Nanobody design against a Draconibacterium antibiotic biosynthesis monooxygenase

An arginine on one of the target's helices is the most distinctive residue of this site, a long, charged side chain with leucine and isoleucine close by. The target is an antibiotic biosynthesis monooxygenase from an uncultured Draconibacterium sp., possibly a single domain of it, and the binder is a 125-residue nanobody. Every structure here is computed, and every verdict on binding comes from a prediction about the interface, with nothing measured.

Target sequence: MMFSVIYSFQVKKGSEKLFEADWKELTKMFRDFAGGLGSRLHLAEENSYIAYAQWPNKKAWEEAGNKLPEEALEVRIRMRNSCEAMKTLHQLHLVEDMLVK

Starting nanobody: EVQLVESGGGLVQPGGSLRLSCAASGVTSDSYTMGWFRQAPGKGREFVATHRVIGTTYRTNYADSVKGRFTISRDNAGNSVYLQMNSLRAEDTAVYYCLFHHVTKSDGPLGYDYWGQGTQVTVSS

The two are predicted to dock like this:
């Protein structure tokens, strides 16, 4: 069963575009190097973002950070510096999928 | 869990050298990154150099602005990382922070960052 993660990002005022750019770059690296299945980034409230990320299984998610190239660390630090807070909110296992394809 | 103790900052003339040290304790992983970021007044924290350990393999990476002048190295026995800074310029003036980064299973790919308290490097004539 597919594994998914919900992340919360509280982004500093004025840093939204920088955050989004770094988030995109990091997400591409997870897909290219670590087996990530993609992610959606949502604006929930002013400066509050929620990301939904998909992984083949929990082990892939747990090991992904060690598979990234050296360039990912700088991107991750920049993205974190754009935030007041970052949290992993939920780890999810898919039970039913009724989305329109 | 990981603690970092930095040393080696100071005041130096342009063209001079300094060697920064960062000792890590509490390290239990065979794969991690140590390195240096710096922050000048009014600016964000900027990447300087990293030393990444993956099992028995090592990789170093440098910001373009410091290549050829700065060298990062590691003392395997003490879990210490060093930054040799040569040919210092006024633009290198900043607080230098040691970074320790690793991932754990419970936190996934975002991992943990541990930062030192920072050490001031001032390059002034």

Numbering runs sequentially along each chain, without an antibody scheme. The arginine is target Arg76, and at the start the binder's CDR3 meets it through His101, Asp113 and the backbone of Leu110. Binder Pro109 rests against target Phe30, Trp61 and Ala64, while Arg52 in CDR2 pairs with target Glu70. Framework residues Phe37, Phe47 and Trp115 cover target Glu74 and Ile77. All mutations are in the binder, and each step is compared with the running best.

Step 1. With p.Ser106Glu + p.Tyr112Val, both in CDR3, the design is more likely to bind, by the model. Binder Ser106 only grazes target Trp61 and Gln91, and Glu106 makes no lasting contact. Neither tyrosine nor valine at 112 engages the target consistently. The contacts do not explain the gain, and neither mutation can be credited alone. Both are carried forward.

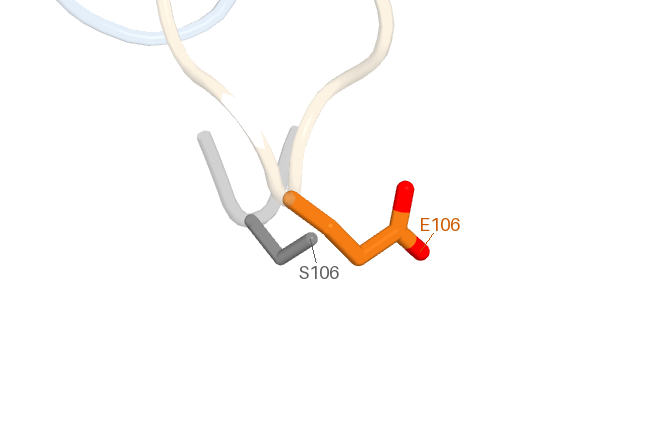
Close-up of p.Ser106Glu, with the old side chain in gray and the new one in orange; target residues, blue in these close-ups, are too distant to be drawn here. Dashes in these pictures mark polar contacts in a single prediction; the discussion ignores those that don't recur across predictions.

Step 2. The CDR3 mutation p.Asp113Pro makes binding more likely in the model. The aspartate forms salt bridges with target Arg76 and Arg80, whereas proline simply lies against Arg80. Binder Pro109 gains a backbone hydrogen bond to target Arg76, binder Val103 reaches target Asn66, and binder Leu110 trades target Tyr7 for Met79. Proline restricts the backbone, and a better-set loop may be worth more here than charge pairing. Pro113 joins the running best.

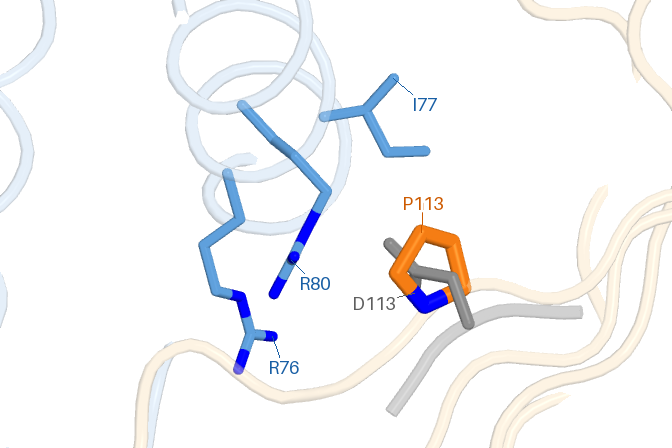
Position 113 in p.Asp113Pro, beside target Arg76, Ile77 and Arg80.

Step 3. After p.Pro113Arg, the model rates the design far less likely to bind. Proline's contact with target Arg80 has no reliable counterpart, because the variant cannot be placed with confidence. Arginine removes the backbone constraint and brings positive charge toward the target's own arginines, and either could plausibly hurt. Pro113 stays.

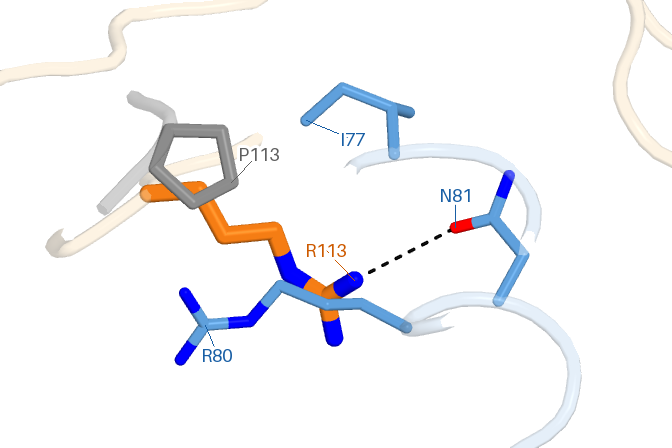
The mutation p.Pro113Arg, shown with target Ile77, Arg80 and Asn81.

Step 4. The CDR3 pair p.Asp107Pro + p.Gly111Ala leaves the design much less likely to bind, by the model. In the running best, binder Asp107 just brushes target Thr88, and the backbone of Gly111 hydrogen-bonds to target Arg80. The variant has no dependable pose. Both mutations narrow the backbone's options, so either might block the loop shape needed here. Neither is kept.

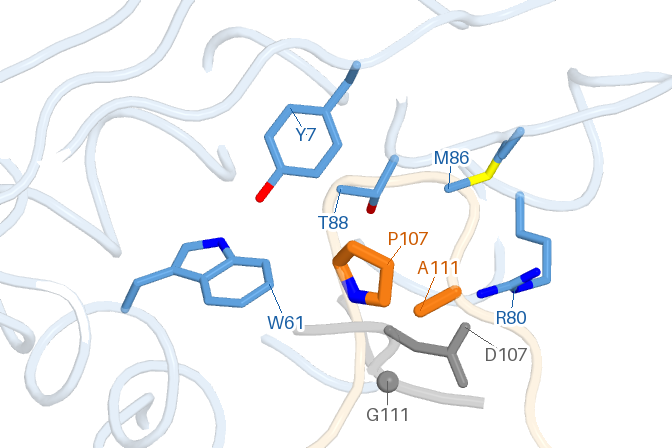
The variant p.Asp107Pro + p.Gly111Ala laid onto the earlier design's pose, with target Tyr7, Trp61, Arg80, Met86 and Thr88.

Step 5. Binding is far less likely, by the model, with p.Ser31Trp + p.Pro113Val. Ser31 in CDR1 sits at the edge of target Asn66, and tryptophan finds no stable partner despite its size. Binder Val113 gives up target Arg80 for a faint touch on Ile77, and binder Leu110 loses target Met79. Losing the proline may unsettle CDR3, though the tryptophan could share the blame. Both are dropped.

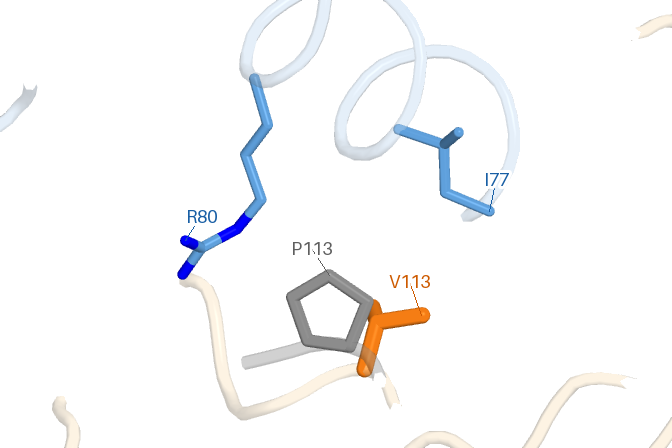
The p.Pro113Val mutation next to target Ile77 and Arg80.

Step 6. For p.Ser31Ala + p.Leu99Asn, the model finds binding much less likely. Binder Ser31 has only its marginal contact with target Asn66, but Leu99, at the base of CDR3, sits against target Leu73 and Ile77. The variant's placement is uncertain. A polar amide is probably a poor match for that hydrophobic patch, although its effect is not separated from the alanine's. The running best stands.

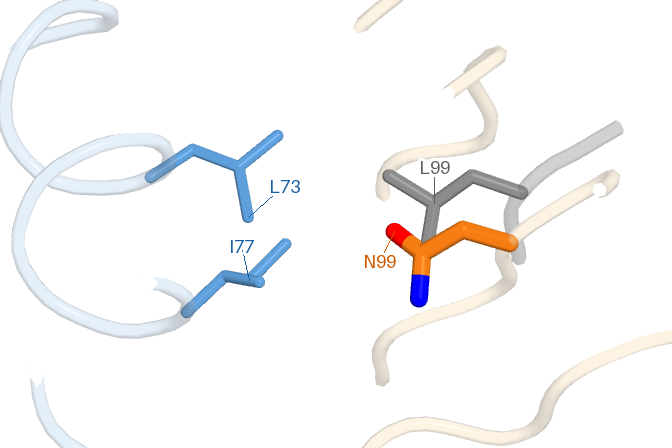
Close-up of p.Leu99Asn facing target Leu73 and Ile77.

Step 7. On its own, p.Ser31Glu makes the design far less likely to bind in the model. The CDR1 serine scarcely meets target Asn66, yet with glutamate no trustworthy pose emerges. So small a contact does not account for so large a loss. The result also cautions against blaming only the partner mutations in steps 5 and 6. Ser31 is retained.

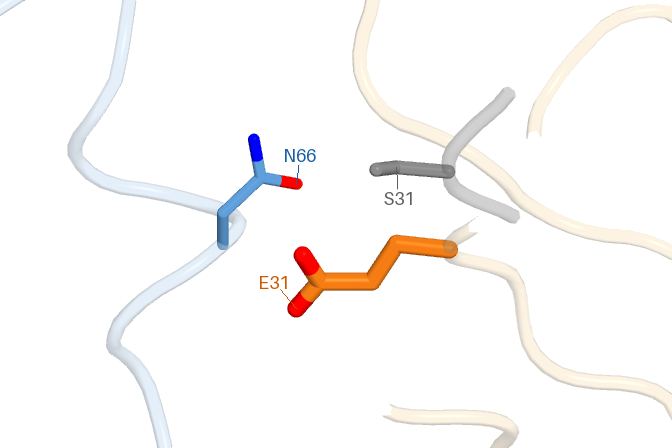
The mutation p.Ser31Glu near target Asn66.

Step 8. With p.Pro113Leu, the modelled likelihood of binding falls sharply. Leucine still lies against target Arg80. Binder Thr33 gains target Leu73, and binder Leu110 gains target Tyr7 and a backbone hydrogen bond to Arg80. However, binder Phe37, Leu99 and Val103 lose target Glu74, Leu73 and Asn66, respectively. Covering Arg80 is evidently not enough, which suggests that proline matters for the shape it gives the backbone. The proline remains.

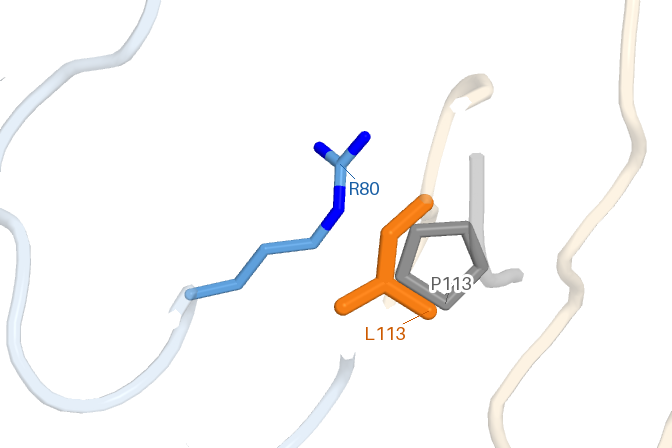
Position 113 in p.Pro113Leu, with target Arg80.

Step 9. The design carrying p.Asp107Leu is more likely to bind, by the model. Where aspartate only skims target Thr88, leucine nestles against target Tyr7 and Lys87. An aromatic ring and a lysine's hydrocarbon stem plausibly suit a nonpolar neighbor. Binder Glu106 gains a backbone hydrogen bond to target Thr88, binder Arg52 bonds to the backbone of target Gly65, and binder Ile54 reaches target Asn66. In exchange, binder Val103 eases off target Gly65 and Asn66, and binder Lys105 leaves target Glu62. Leu107 is carried forward.

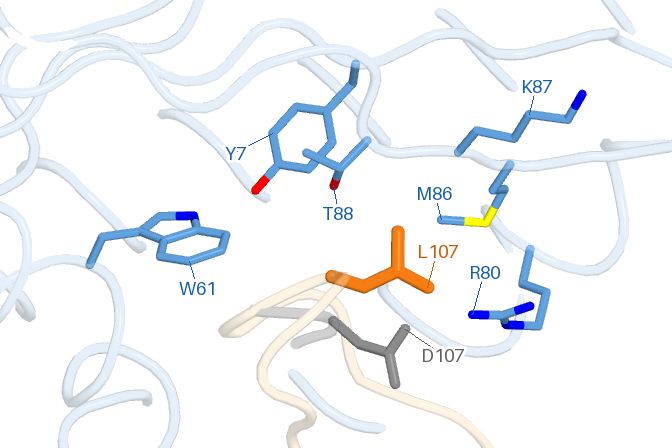
The mutation p.Asp107Leu among target Tyr7, Trp61, Arg80, Met86, Lys87 and Thr88.

Step 10. Combining p.Ser31Lys + p.Ile54Asn makes binding less likely, by the model. Binder Lys31 makes fuller contact with target Asn66 than serine does, but in CDR2, Asn54 loses the hold that isoleucine has on that same residue. Binder Val103 regains target Gly65. The new contacts may not repay the loss of the isoleucine, or the lysine may itself be unfavorable. The pair is set aside.

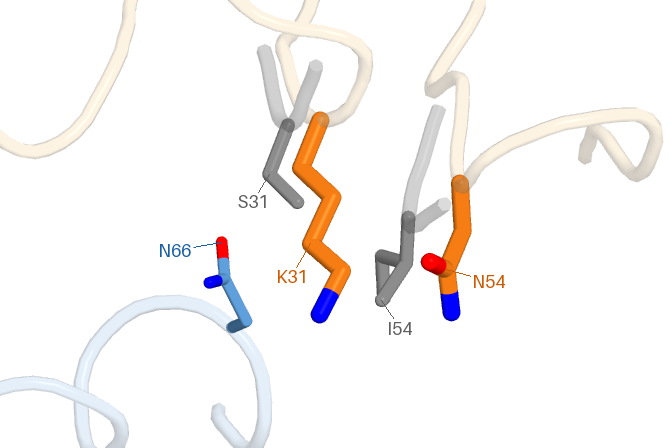
The pair p.Ser31Lys + p.Ile54Asn around target Asn66.

Step 11. The model puts p.Val103Gly as much less likely to bind. This CDR3 valine now makes only glancing contact with target Gly65, yet the glycine variant has no reliably predicted pose. Glycine allows many more backbone conformations than branched valine, so a floppier loop is a likelier cause than the lost contact. Val103 stays in the running best.

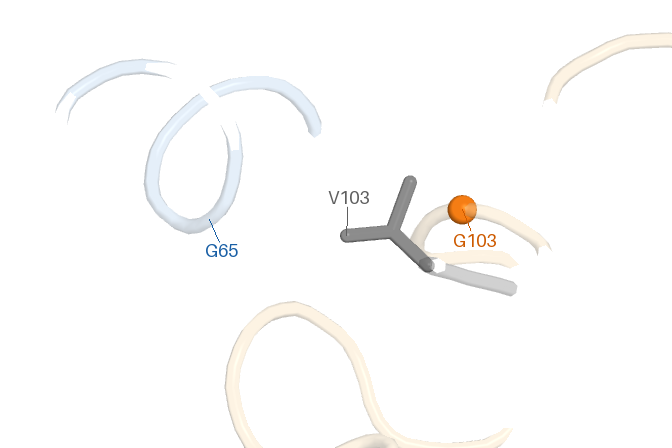
Close-up of p.Val103Gly beside target Gly65.

Step 12. Under p.Ser31Thr + p.Pro113Asp, the design is far less likely to bind, by the model. Threonine, like serine, hardly reaches target Asn66. Binder Asp113 swaps the contact with target Arg80 for a salt bridge to Arg76. Binder Lys105 regains target Glu62, and the binder's Leu110 backbone bonds to Arg76. Meanwhile binder Phe37, Ile54 and Glu106 lose their links to target Glu74, Asn66 and Thr88, respectively. This agrees with the preference for proline in step 2, though threonine may contribute. Neither mutation is adopted.

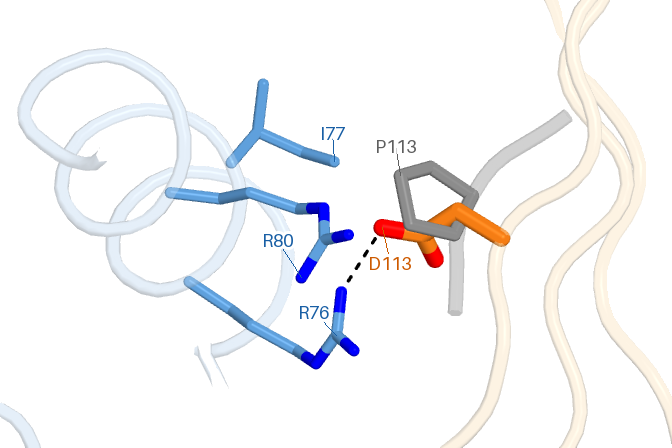
The p.Pro113Asp mutation with target Arg76, Ile77 and Arg80.

Step 13. In CDR2, p.Arg59Gln greatly lowers the modelled likelihood of binding. Both side chains lie at the fringe of target Glu70. Binder Leu107 gains a backbone hydrogen bond to target Tyr7 and binder Pro113 meets target Ile77, while binder Phe37 and Leu99 lose target Glu74 and Leu73. Arginine's charge may help hold this acidic part of the helix even without close contact. Arg59 is kept.

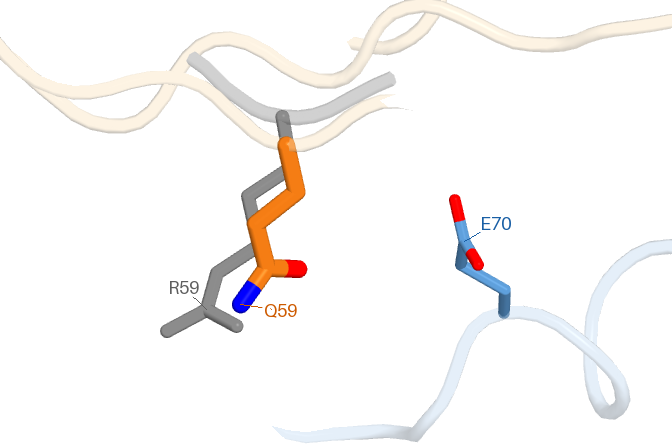
The mutation p.Arg59Gln near target Glu70.

Step 14. By the model, p.Leu110Tyr is far less likely to bind. This CDR3 leucine fills a hydrophobic pocket formed by target Tyr7, Phe9, Phe30, Met79 and Met86. With tyrosine, the model cannot settle on a complex. The rigid ring is probably too large for the pocket, and its hydroxyl would be costly to bury. Leu110 remains.

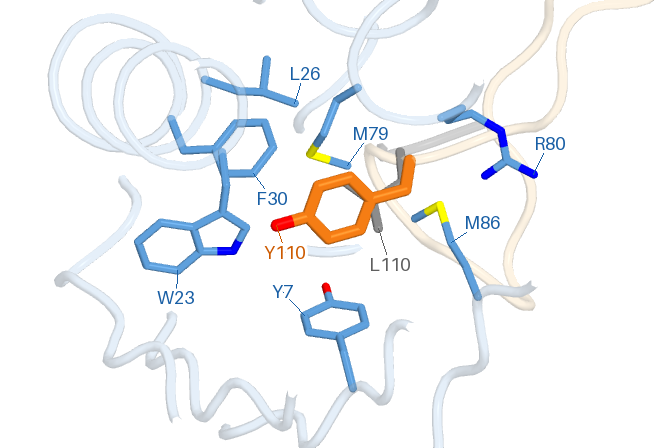
Close-up of p.Leu110Tyr with target Tyr7, Trp23, Leu26, Phe30, Met79, Arg80 and Met86.

Step 15. With p.His102Ala + p.Val103Pro in CDR3, the model makes binding more likely. Neither histidine nor alanine at 102 has a persistent target contact, and proline gives up valine's slight touch on target Gly65. The contacts offer no explanation. A stiffer loop would fit both this gain and the loss with glycine in step 11, but the alanine's share is unknown. Both mutations enter the running best.

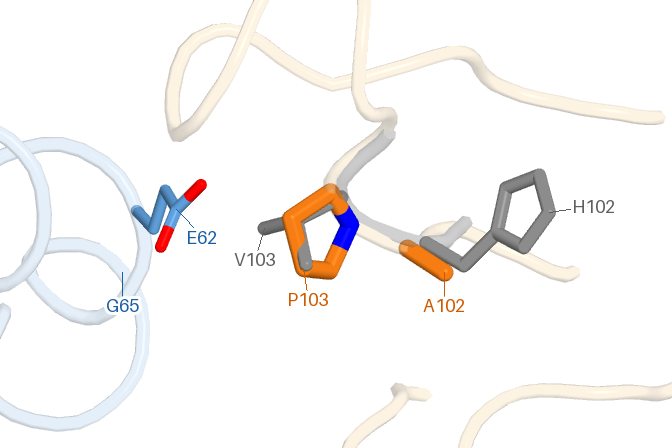
The pair p.His102Ala + p.Val103Pro, with target Glu62 and Gly65.

Step 16. The variant p.Ser31His + p.Glu106Tyr is less likely to bind, by the model. Binder His31 leans on target Asn66 more than serine does. Binder Tyr106 keeps glutamate's backbone hydrogen bond to target Thr88, adds a bond to that residue's backbone, and lies against target Lys87 and Thr88. However, binder Lys105 loses its backbone hydrogen bond to target Gln91. The added contacts bring no net benefit, and the cost cannot be assigned to either mutation. Both are discarded.

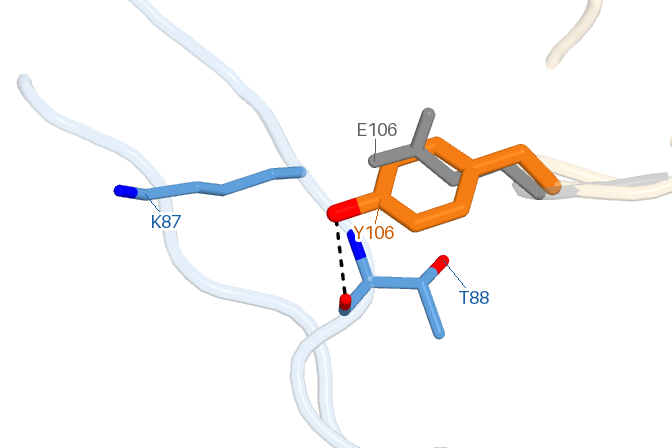
The p.Glu106Tyr mutation beside target Lys87 and Thr88.

The best design overall is the one from step 15, carrying p.His102Ala + p.Val103Pro + p.Ser106Glu + p.Asp107Leu + p.Tyr112Val + p.Asp113Pro, all in CDR3. By the model, it is far more likely to bind than the start, and its interface is predicted with confidence.

Final nanobody: EVQLVESGGGLVQPGGSLRLSCAASGVTSDSYTMGWFRQAPGKGREFVATHRVIGTTYRTNYADSVKGRFTISRDNAGNSVYLQMNSLRAEDTAVYYCLFHAPTKELGPLGVPYWGQGTQVTVSS

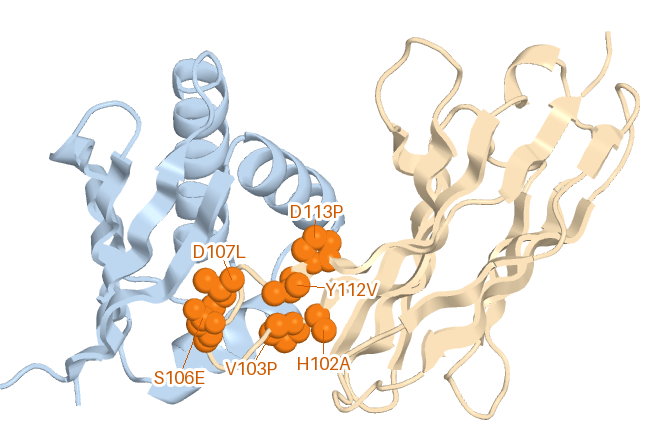
The whole final complex, with the target in pale blue, the binder in pale orange and the side chains that differ from the start as orange spheres.

For this target, the predictions favor a CDR3 with compact nonpolar side chains. Binder Leu110 occupies the pocket of target Tyr7, Phe9, Phe30 and Met86, flanked by binder Leu107 on target Tyr7 and Lys87 and binder Pro109 on target Phe30, Trp61 and Ala64. Binder Leu99, His101, Phe37 and Trp115 together cover target Leu73 and Ile77.

The favored design meets target Arg76 and Arg80 with backbone hydrogen bonds from binder Pro109 and Gly111, and with proline at 113. The backbones of binder Lys105 and Glu106 bond to target Gln91 and Thr88. Charge pairing belongs at target Glu70, which forms salt bridges with binder Arg52 and Arg59, while nearby binder Ile54 covers target Asn66.

The predictions argue against tyrosine at binder position 110, glycine at 103, neutral glutamine at 59 and every tested alternative to proline at 113. They also favor leaving Ser31 alone, since every variant that changes it fares worse, although only glutamate is tested by itself. Changes at binder Leu99, Ile54 and Gly111 lose only in pairs, so the case for keeping those residues is less certain.